The surface this nanobody was modelled against spans strands, helices and loops of a predicted ribosomal protein from Clostridium. It mixes aromatic and aliphatic side chains with lysines, and it takes in the tail of the chain.

Target sequence: MKNKFLGFIGLIKRAGKLLEGYNICEEKIKKNKVYFIVMCHDISENTWNKFLNYSNKYKIPIAKLSYSKEELGNAIGTKEIKVVGVADKNMGKKLYDLWQKEEKL

Starting nanobody: EVQLVESGGGLVKPGGSLRLSCAASGFDFDFTAAAWFRQAPGKEREFVSAIRNERRTLYADSVKGRFTISRDNAKNSLYLQMNSLRAEDTAVYYCARSFRLQLLHRPSKYQYWGQGTLVTVSS

Predicted structure:
Amino acid sequence: MKNKFLGFIGLIKRAGKLLEGYNICEEKIKKNKVYFIVMCHDISENTWNKFLNYSNKYKIPIAKLSYSKEELGNAIGTKEIKVVGVADKNMGKKLYDLWQKEEKL
Amino acid sequence: EVQLVESGGGLVKPGGSLRLSCAASGFDFDFTAAAWFRQAPGKEREFVSAIRNERRTLYADSVKGRFTISRDNAKNSLYLQMNSLRAEDTAVYYCARSFRLQLLHRPSKYQYWGQGTLVTVSS
């Protein structure tokens, strides 16, 4: 794991605070249990728009990563993953700060 | 419920300075992107500056070196320090906030807008 962003996603998973996939993210968003939503670069427009609507409705920050579904999956020990959510406010803030250091405005 | 309220606009002579403020309420905006846009009479709304945090700022070329964006997350506030003002800076200035954290120069990416504060730069 070469970068702090992907490494920290792995740590969030080991702490039991990573929501992995479309369905669990959707469920926990509706219960106000999600503090940051990130999606792979190759996410479909339909999925992006669905979670953007959730982001607006539930006031949750959202970002599309520069990482493919395979790169994101590899960070958490799976073949691929398209959508993850962070179920802890402080870990969400840390992941957001790490993302900002990598991403151009 | 969510409100953005700009203040600090007014009449100022060329070369002068103004500081705009935008107070946000209704929830915690710590994780939002924030921006200033402006619209002069007869023109389209244009990007002025955006911020995610103190180290991630963006400025339109026309204001670089003269304007400074900042935020105070404890006060849920956004600021624009405007120095060396020119007649072409005359516009209504809008603050905006977004949970979408990318493409911050595009007005379509912002969900929350203030009502605007007028800045007039005139002799």

Every structure and every effect on binding described here was computed, not measured. A script chose the edits and applied each step to the running best, initially the starting design, which could not be placed on the target with confidence. Residues are numbered sequentially along each chain, not by an antibody scheme, and the binder's three binding loops are called CDR1, CDR2 and CDR3.

The first step paired Phe27Asp in CDR1 with Arg52Asn in CDR2, and it lowered predicted affinity. An aromatic ring became an acid, and a long cation became a short amide. Neither design had a reliable pose, so no contact explained the loss, and neither edit could be singled out.

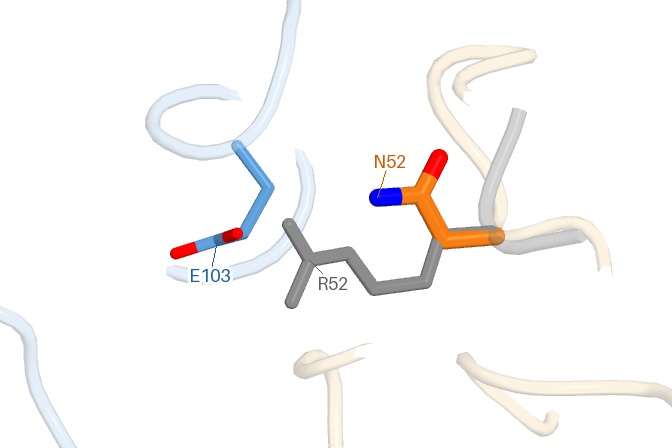
Arg52Asn near target Glu103, with the old binder overlaid on the new pose, the old side chain in gray, the new one in orange and the target in blue. The close-ups each come from a single predicted structure, whose polar contacts are dashed; the text goes by what most predictions agree on, which may be fewer bonds.

What Arg52Ser alone did to modelled binding was weaken it. The pose remained uncertain, but this single edit suggested that arginine's reach or charge supplied something that serine's small hydroxyl side chain could not.

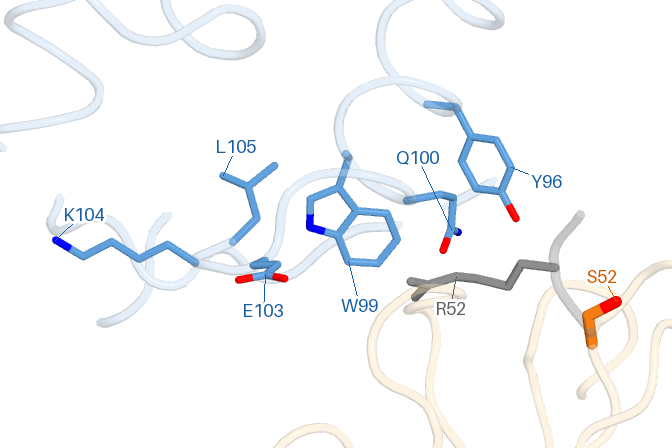
Arg52Ser with target Tyr96, Trp99, Gln100 and Glu103 to Leu105.

In the predictions, Gln111His in CDR3 appeared to be neutral. Exchanging a polar amide for a polar ring did not settle how the binder sat, and the starting design remained the running best.

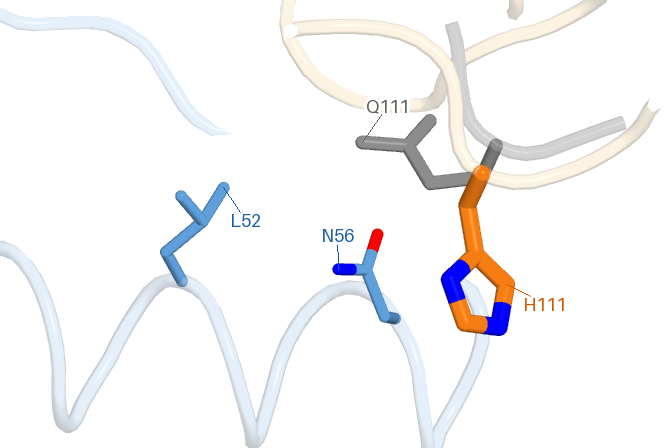
Gln111His beside target Leu52 and Asn56.

Arg52Trp and Arg56Asn, made together in CDR2, lowered computed affinity. The pair removed two positive charges and added a bulky ring, again without a trustworthy pose. The result fitted a preference for arginine at binder position 52, although either edit could have been responsible.

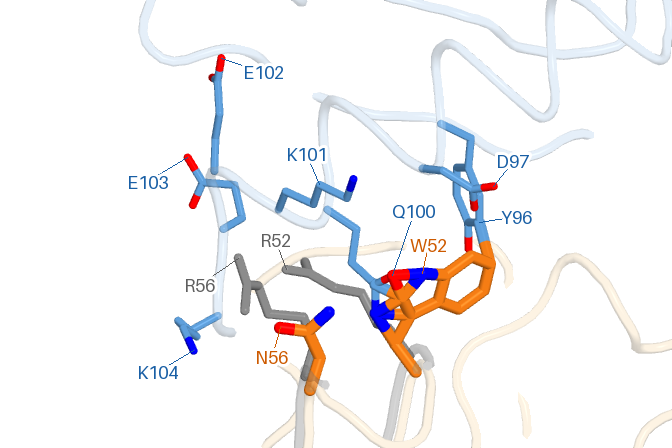
Arg52Trp and Arg56Asn with target Tyr96, Asp97 and Gln100 to Lys104.

The predicted effect of Asn53Leu with Arg56Glu was to weaken binding. These edits made one CDR2 position hydrophobic and reversed the charge of another. There were no dependable contacts to show which change mattered.

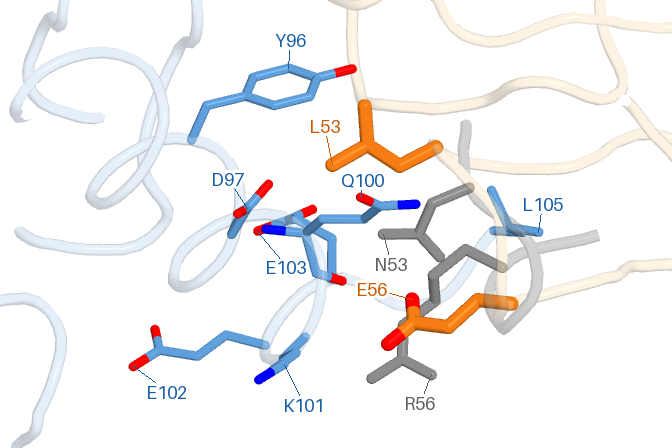
Asn53Leu and Arg56Glu with target Tyr96, Asp97, Gln100 to Glu103 and Leu105.

By the calculation, Gln102Val in CDR3 appeared to compromise binding. Valine branches close to the backbone and lacks glutamine's hydrogen-bonding amide. Either difference might have counted, but the placement was too uncertain to tell.

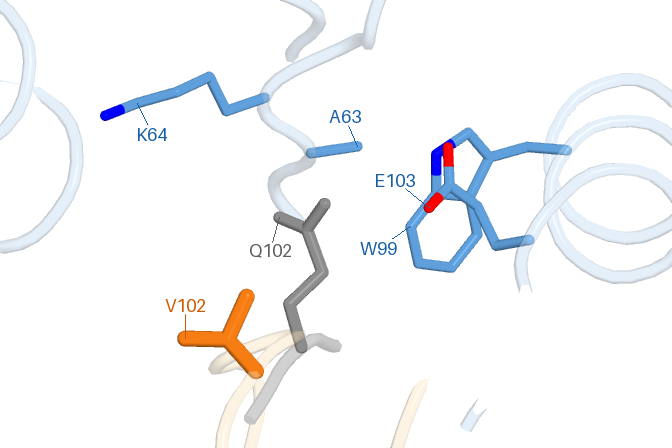
Gln102Val near target Ala63, Lys64, Trp99 and Glu103.

Next came Arg100Asn, also in CDR3, which raised predicted affinity and became the running best. Where the arginine design had no settled placement, this one docked confidently, with binder Asn100 resting against target Trp48 and Leu52. A compact, neutral side chain probably suited that hydrophobic helical surface better than a long, charged one. Next door, binder Leu101 nestled among target Phe36, Tyr96 and Trp99, while its backbone hydrogen-bonded to the backbone of target Ile62.

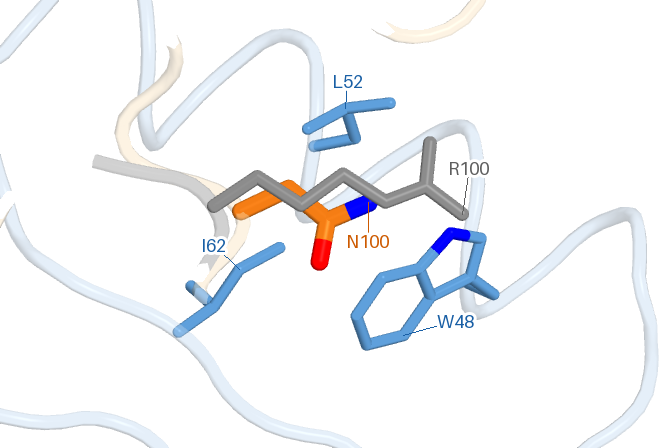
Arg100Asn with target Trp48, Leu52 and Ile62.

What Asn100Gly and Leu101Tyr did to modelled binding was weaken it sharply. The confident pose vanished, along with any evidence for the contacts both residues had just made. Glycine offered no side chain to target Trp48 and Leu52, and tyrosine may have been too large for the aromatic cluster that held leucine. The step could not separate these explanations.

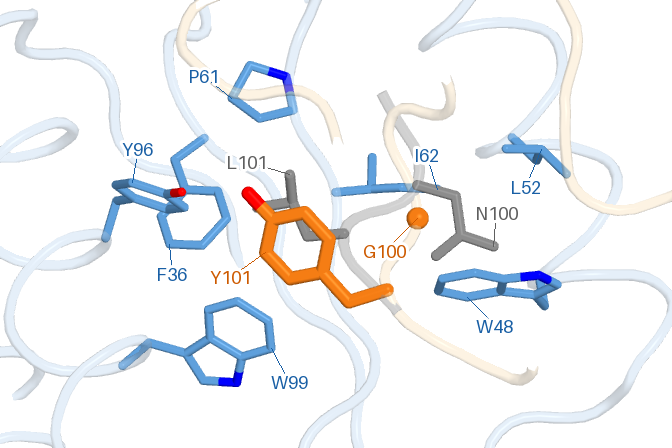
Asn100Gly and Leu101Tyr overlaid on the earlier pose, with target Phe36, Trp48, Leu52, Ile62, Tyr96 and Trp99.

As computed, Leu103Trp with Tyr112Ser, both in CDR3, appeared to compromise binding. Binder Leu103 had made no consistent contact, whereas binder Tyr112 had hydrogen-bonded to the backbone of target Asn56. The variant could not be placed reliably. Serine may have been too short for that bond, or tryptophan may have disturbed the loop.

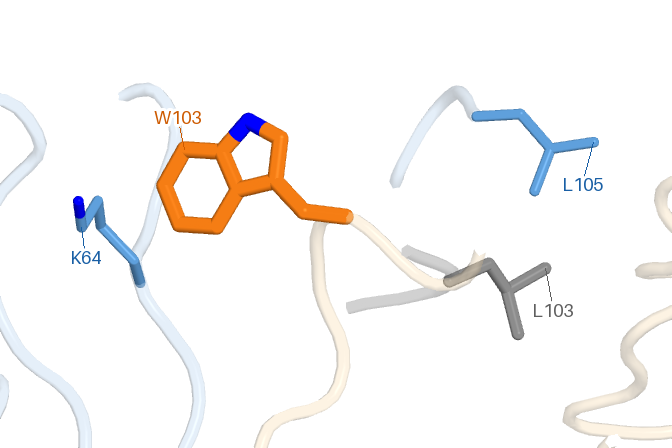
Leu103Trp overlaid on the earlier pose, near target Lys64 and Leu105.

Gln102Asn raised predicted affinity and was carried forward. The binder's glutamine had only grazed target Ala63, Lys64 and Trp99. Asparagine, one methylene shorter, sat against Ala63 and Lys64 and hydrogen-bonded to the Lys64 backbone. The shorter amide seemed to fit this strand well enough to outweigh a lost hydrogen bond between binder Asn53 and target Gln100. Together with the valine result, this suggested that both length and polarity mattered here.

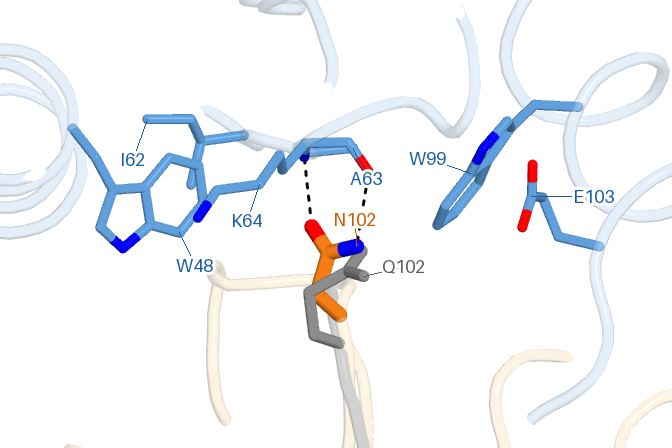
Gln102Asn with target Ile62, Ala63, Lys64 and Trp99.

The expected effect of Phe99His with Leu101Tyr, both in CDR3, was to weaken binding greatly. Binder Phe99 had lain across target Lys59, Ile60 and Pro61, and binder Leu101 against target Phe36, Pro61, Tyr96 and Trp99. Both had made backbone hydrogen bonds with target Ile62, but the variant had no dependable pose. Leu101Tyr had now featured in two large losses, which cast suspicion on it without isolating it.

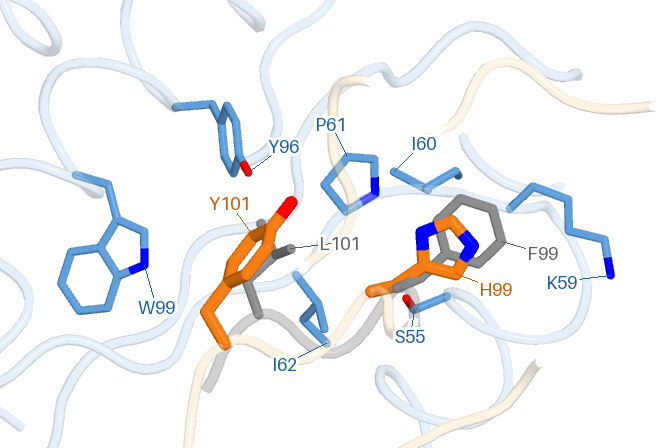
Phe99His and Leu101Tyr with target Lys59 to Ile62, Tyr96 and Trp99.

In the model, Asn53His appeared to leave binding about the same, and it was not kept. The binder's asparagine had leaned on target Gln100. Histidine kept that contact, reached target Tyr96 and bonded to Gln100 through its own backbone, while binder Leu101 lost touch with target Pro61. A busier contact pattern at one position did not amount to a better design.

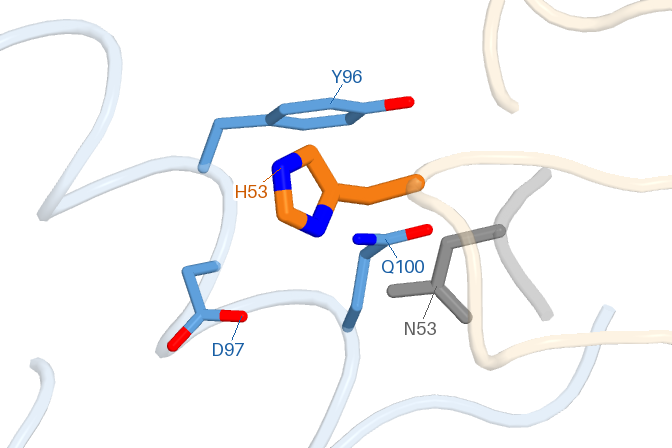
Asn53His beside target Tyr96, Asp97 and Gln100.

Asn100Tyr combined with Leu104Ile in CDR3 lowered computed affinity. Tyrosine kept asparagine's contacts with target Trp48 and Leu52 and added Ile62, and isoleucine met target Leu105 where leucine had found no steady partner. Binder Leu101 lost target Pro61, but that had also happened in the previous, neutral step. The contacts did not explain this decline.

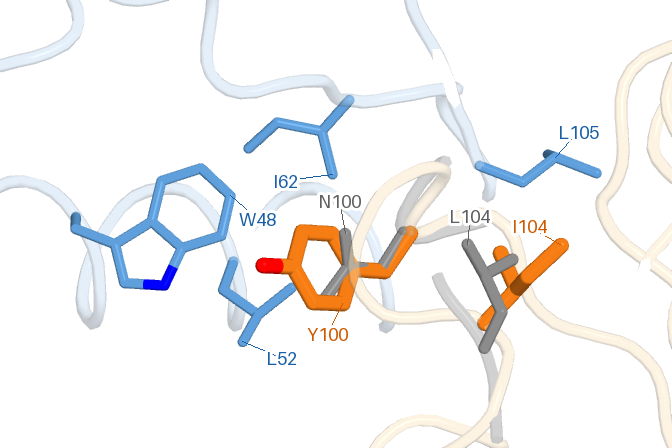
Asn100Tyr and Leu104Ile with target Trp48, Leu52, Ile62 and Leu105.

What Leu101Met and Asn102Asp did to predicted binding was weaken it severely. Binder Leu101 had sat in the target's aromatic cluster and binder Asn102 had bonded to the backbone of target Lys64, but the variant found no settled placement. Methionine is longer and more flexible than leucine, and aspartate replaces a hydrogen-bond donor with a negative charge. Either change could have upset the fit of CDR3 along the target's strand.

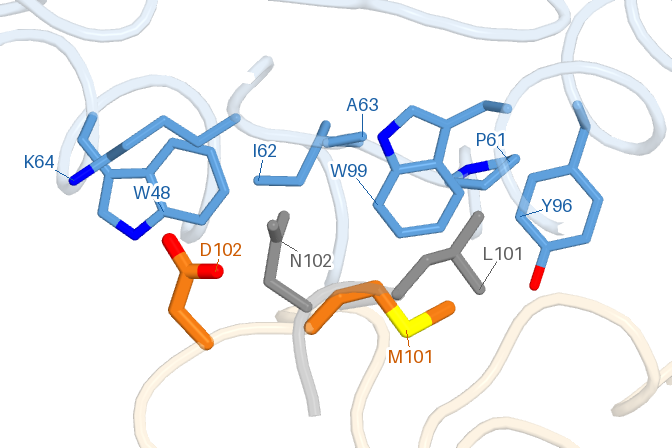
Leu101Met and Asn102Asp with target Pro61 to Lys64, Tyr96 and Trp99.

In the predictions, Asn53Gly with Arg56Asn appeared to boost binding, and both joined the running best. Binder position 53 traded its packing against target Gln100 for a hydrogen bond from its backbone to target Tyr96. Binder Arg56 had touched target Glu103 and bonded to the backbones of Lys101 and Glu103. The new asparagine bonded to the backbones of target Gln100, Glu103 and Leu105 and lay against Lys104 and Leu105.

Binder Arg52 also gained a bond to the target's Glu103 backbone, although binder Leu101 slipped off target Pro61. Smaller side chains may have let CDR2 fit more closely along the target's tail. The credit belonged to the pair, especially as Arg56Asn had earlier been part of a loss alongside Arg52Trp.

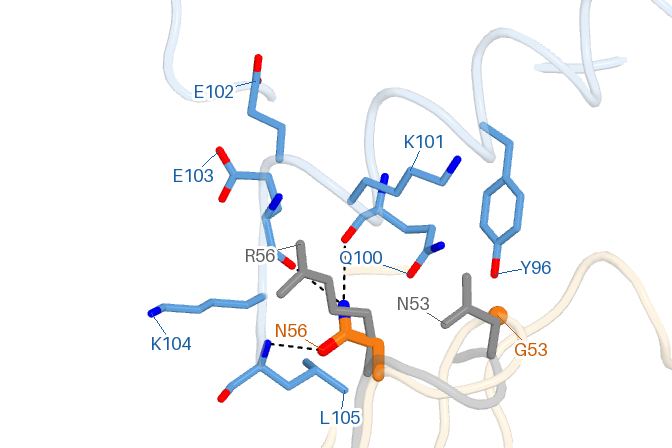
Asn53Gly and Arg56Asn with target Tyr96 and Gln100 to Leu105.

Phe99His together with Tyr112Phe lowered modelled affinity. Histidine kept the contacts with target Lys59 to Ile62, and binder Asp28 gained a salt bridge to target Lys89. Without its hydroxyl, binder position 112 still brushed target Lys59 but no longer target Asn56. These small shifts did not clearly account for the loss, although the smaller, more polar histidine ring may have covered the target's loop less well.

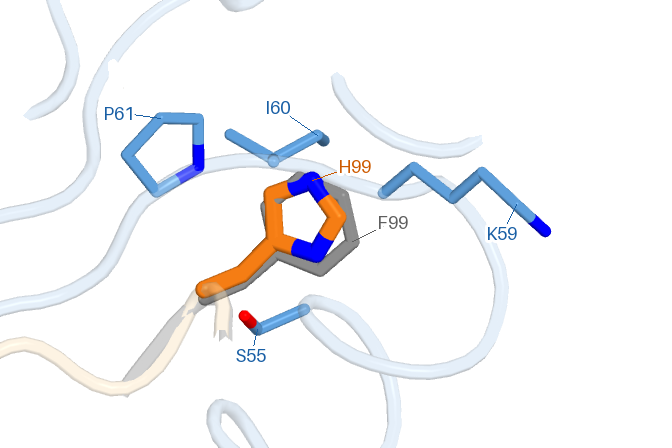
Phe99His with target Ser55 and Lys59 to Pro61.

The computed effect of Phe27Leu with Phe99Tyr was to strengthen binding, and both were kept. Binder Phe27 had rested on target Lys59, whereas leucine had no consistent partner. Tyrosine preserved the packing against target Lys59, Ile60 and Pro61 and the backbone bond to Ile62. The gains lay elsewhere: binder Asp28 formed salt bridges with target Lys89 and Lys93, and binder Leu101 regained target Pro61. The pair may have let CDR1 settle nearer those lysines, but neither edit was tested alone.

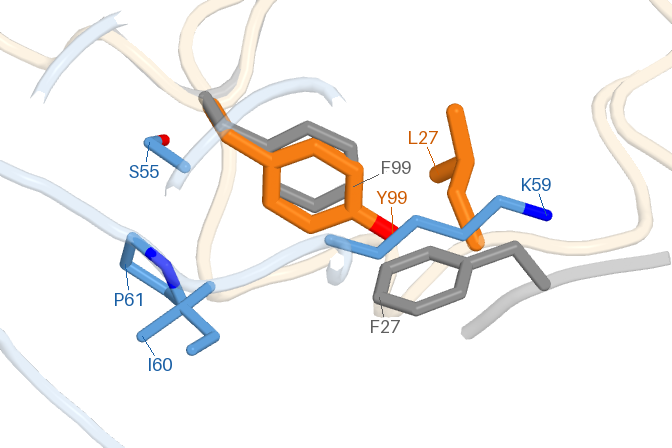
Phe27Leu and Phe99Tyr with target Ser55 and Lys59 to Pro61.

That design was the best overall. It carried Phe27Leu, Asn53Gly, Arg56Asn, Phe99Tyr, Arg100Asn and Gln102Asn, had a confidently modelled interface and was predicted to bind far better than the start.

Final nanobody: EVQLVESGGGLVKPGGSLRLSCAASGLDFDFTAAAWFRQAPGKEREFVSAIRGERNTLYADSVKGRFTISRDNAKNSLYLQMNSLRAEDTAVYYCARSYNLNLLHRPSKYQYWGQGTLVTVSS

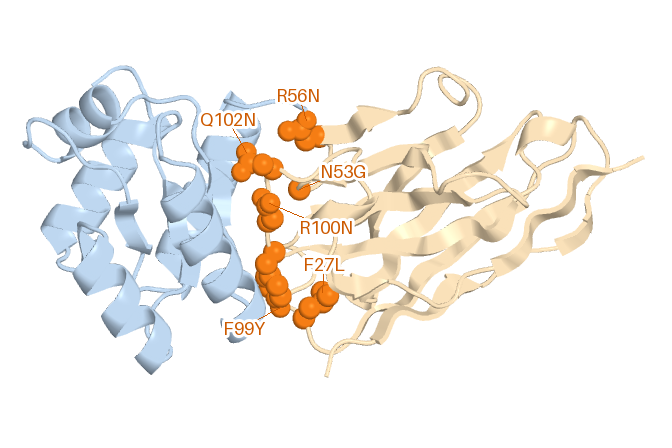
The final complex, with the target in pale blue, the binder in pale orange and the side chains that differ from the start as orange spheres.

Against this target, the predictions favored a CDR3 whose backbone paired with target Ile62 through binder positions 99 and 101. They preferred tyrosine or phenylalanine at 99, leucine at 101 for the cluster of target Phe36, Tyr96 and Trp99, and short, neutral asparagines at 100 and 102. In CDR2, they favored Arg52 lying across target Tyr96 and Trp99, with Gly53 and Asn56 hydrogen-bonding along the target's last helix and tail. In CDR1, Asp28 and Asp30 met the target's helical lysines and Phe31 packed against target Phe36, Pro61 and Tyr96, though those three binder residues were never varied.

The clearest things to avoid in the binder were serine at 52, arginine at 100 and valine at 102, each isolated by a single edit. Replacing Leu101 also looked risky: it was only tried alongside other edits, but every large predicted loss included it.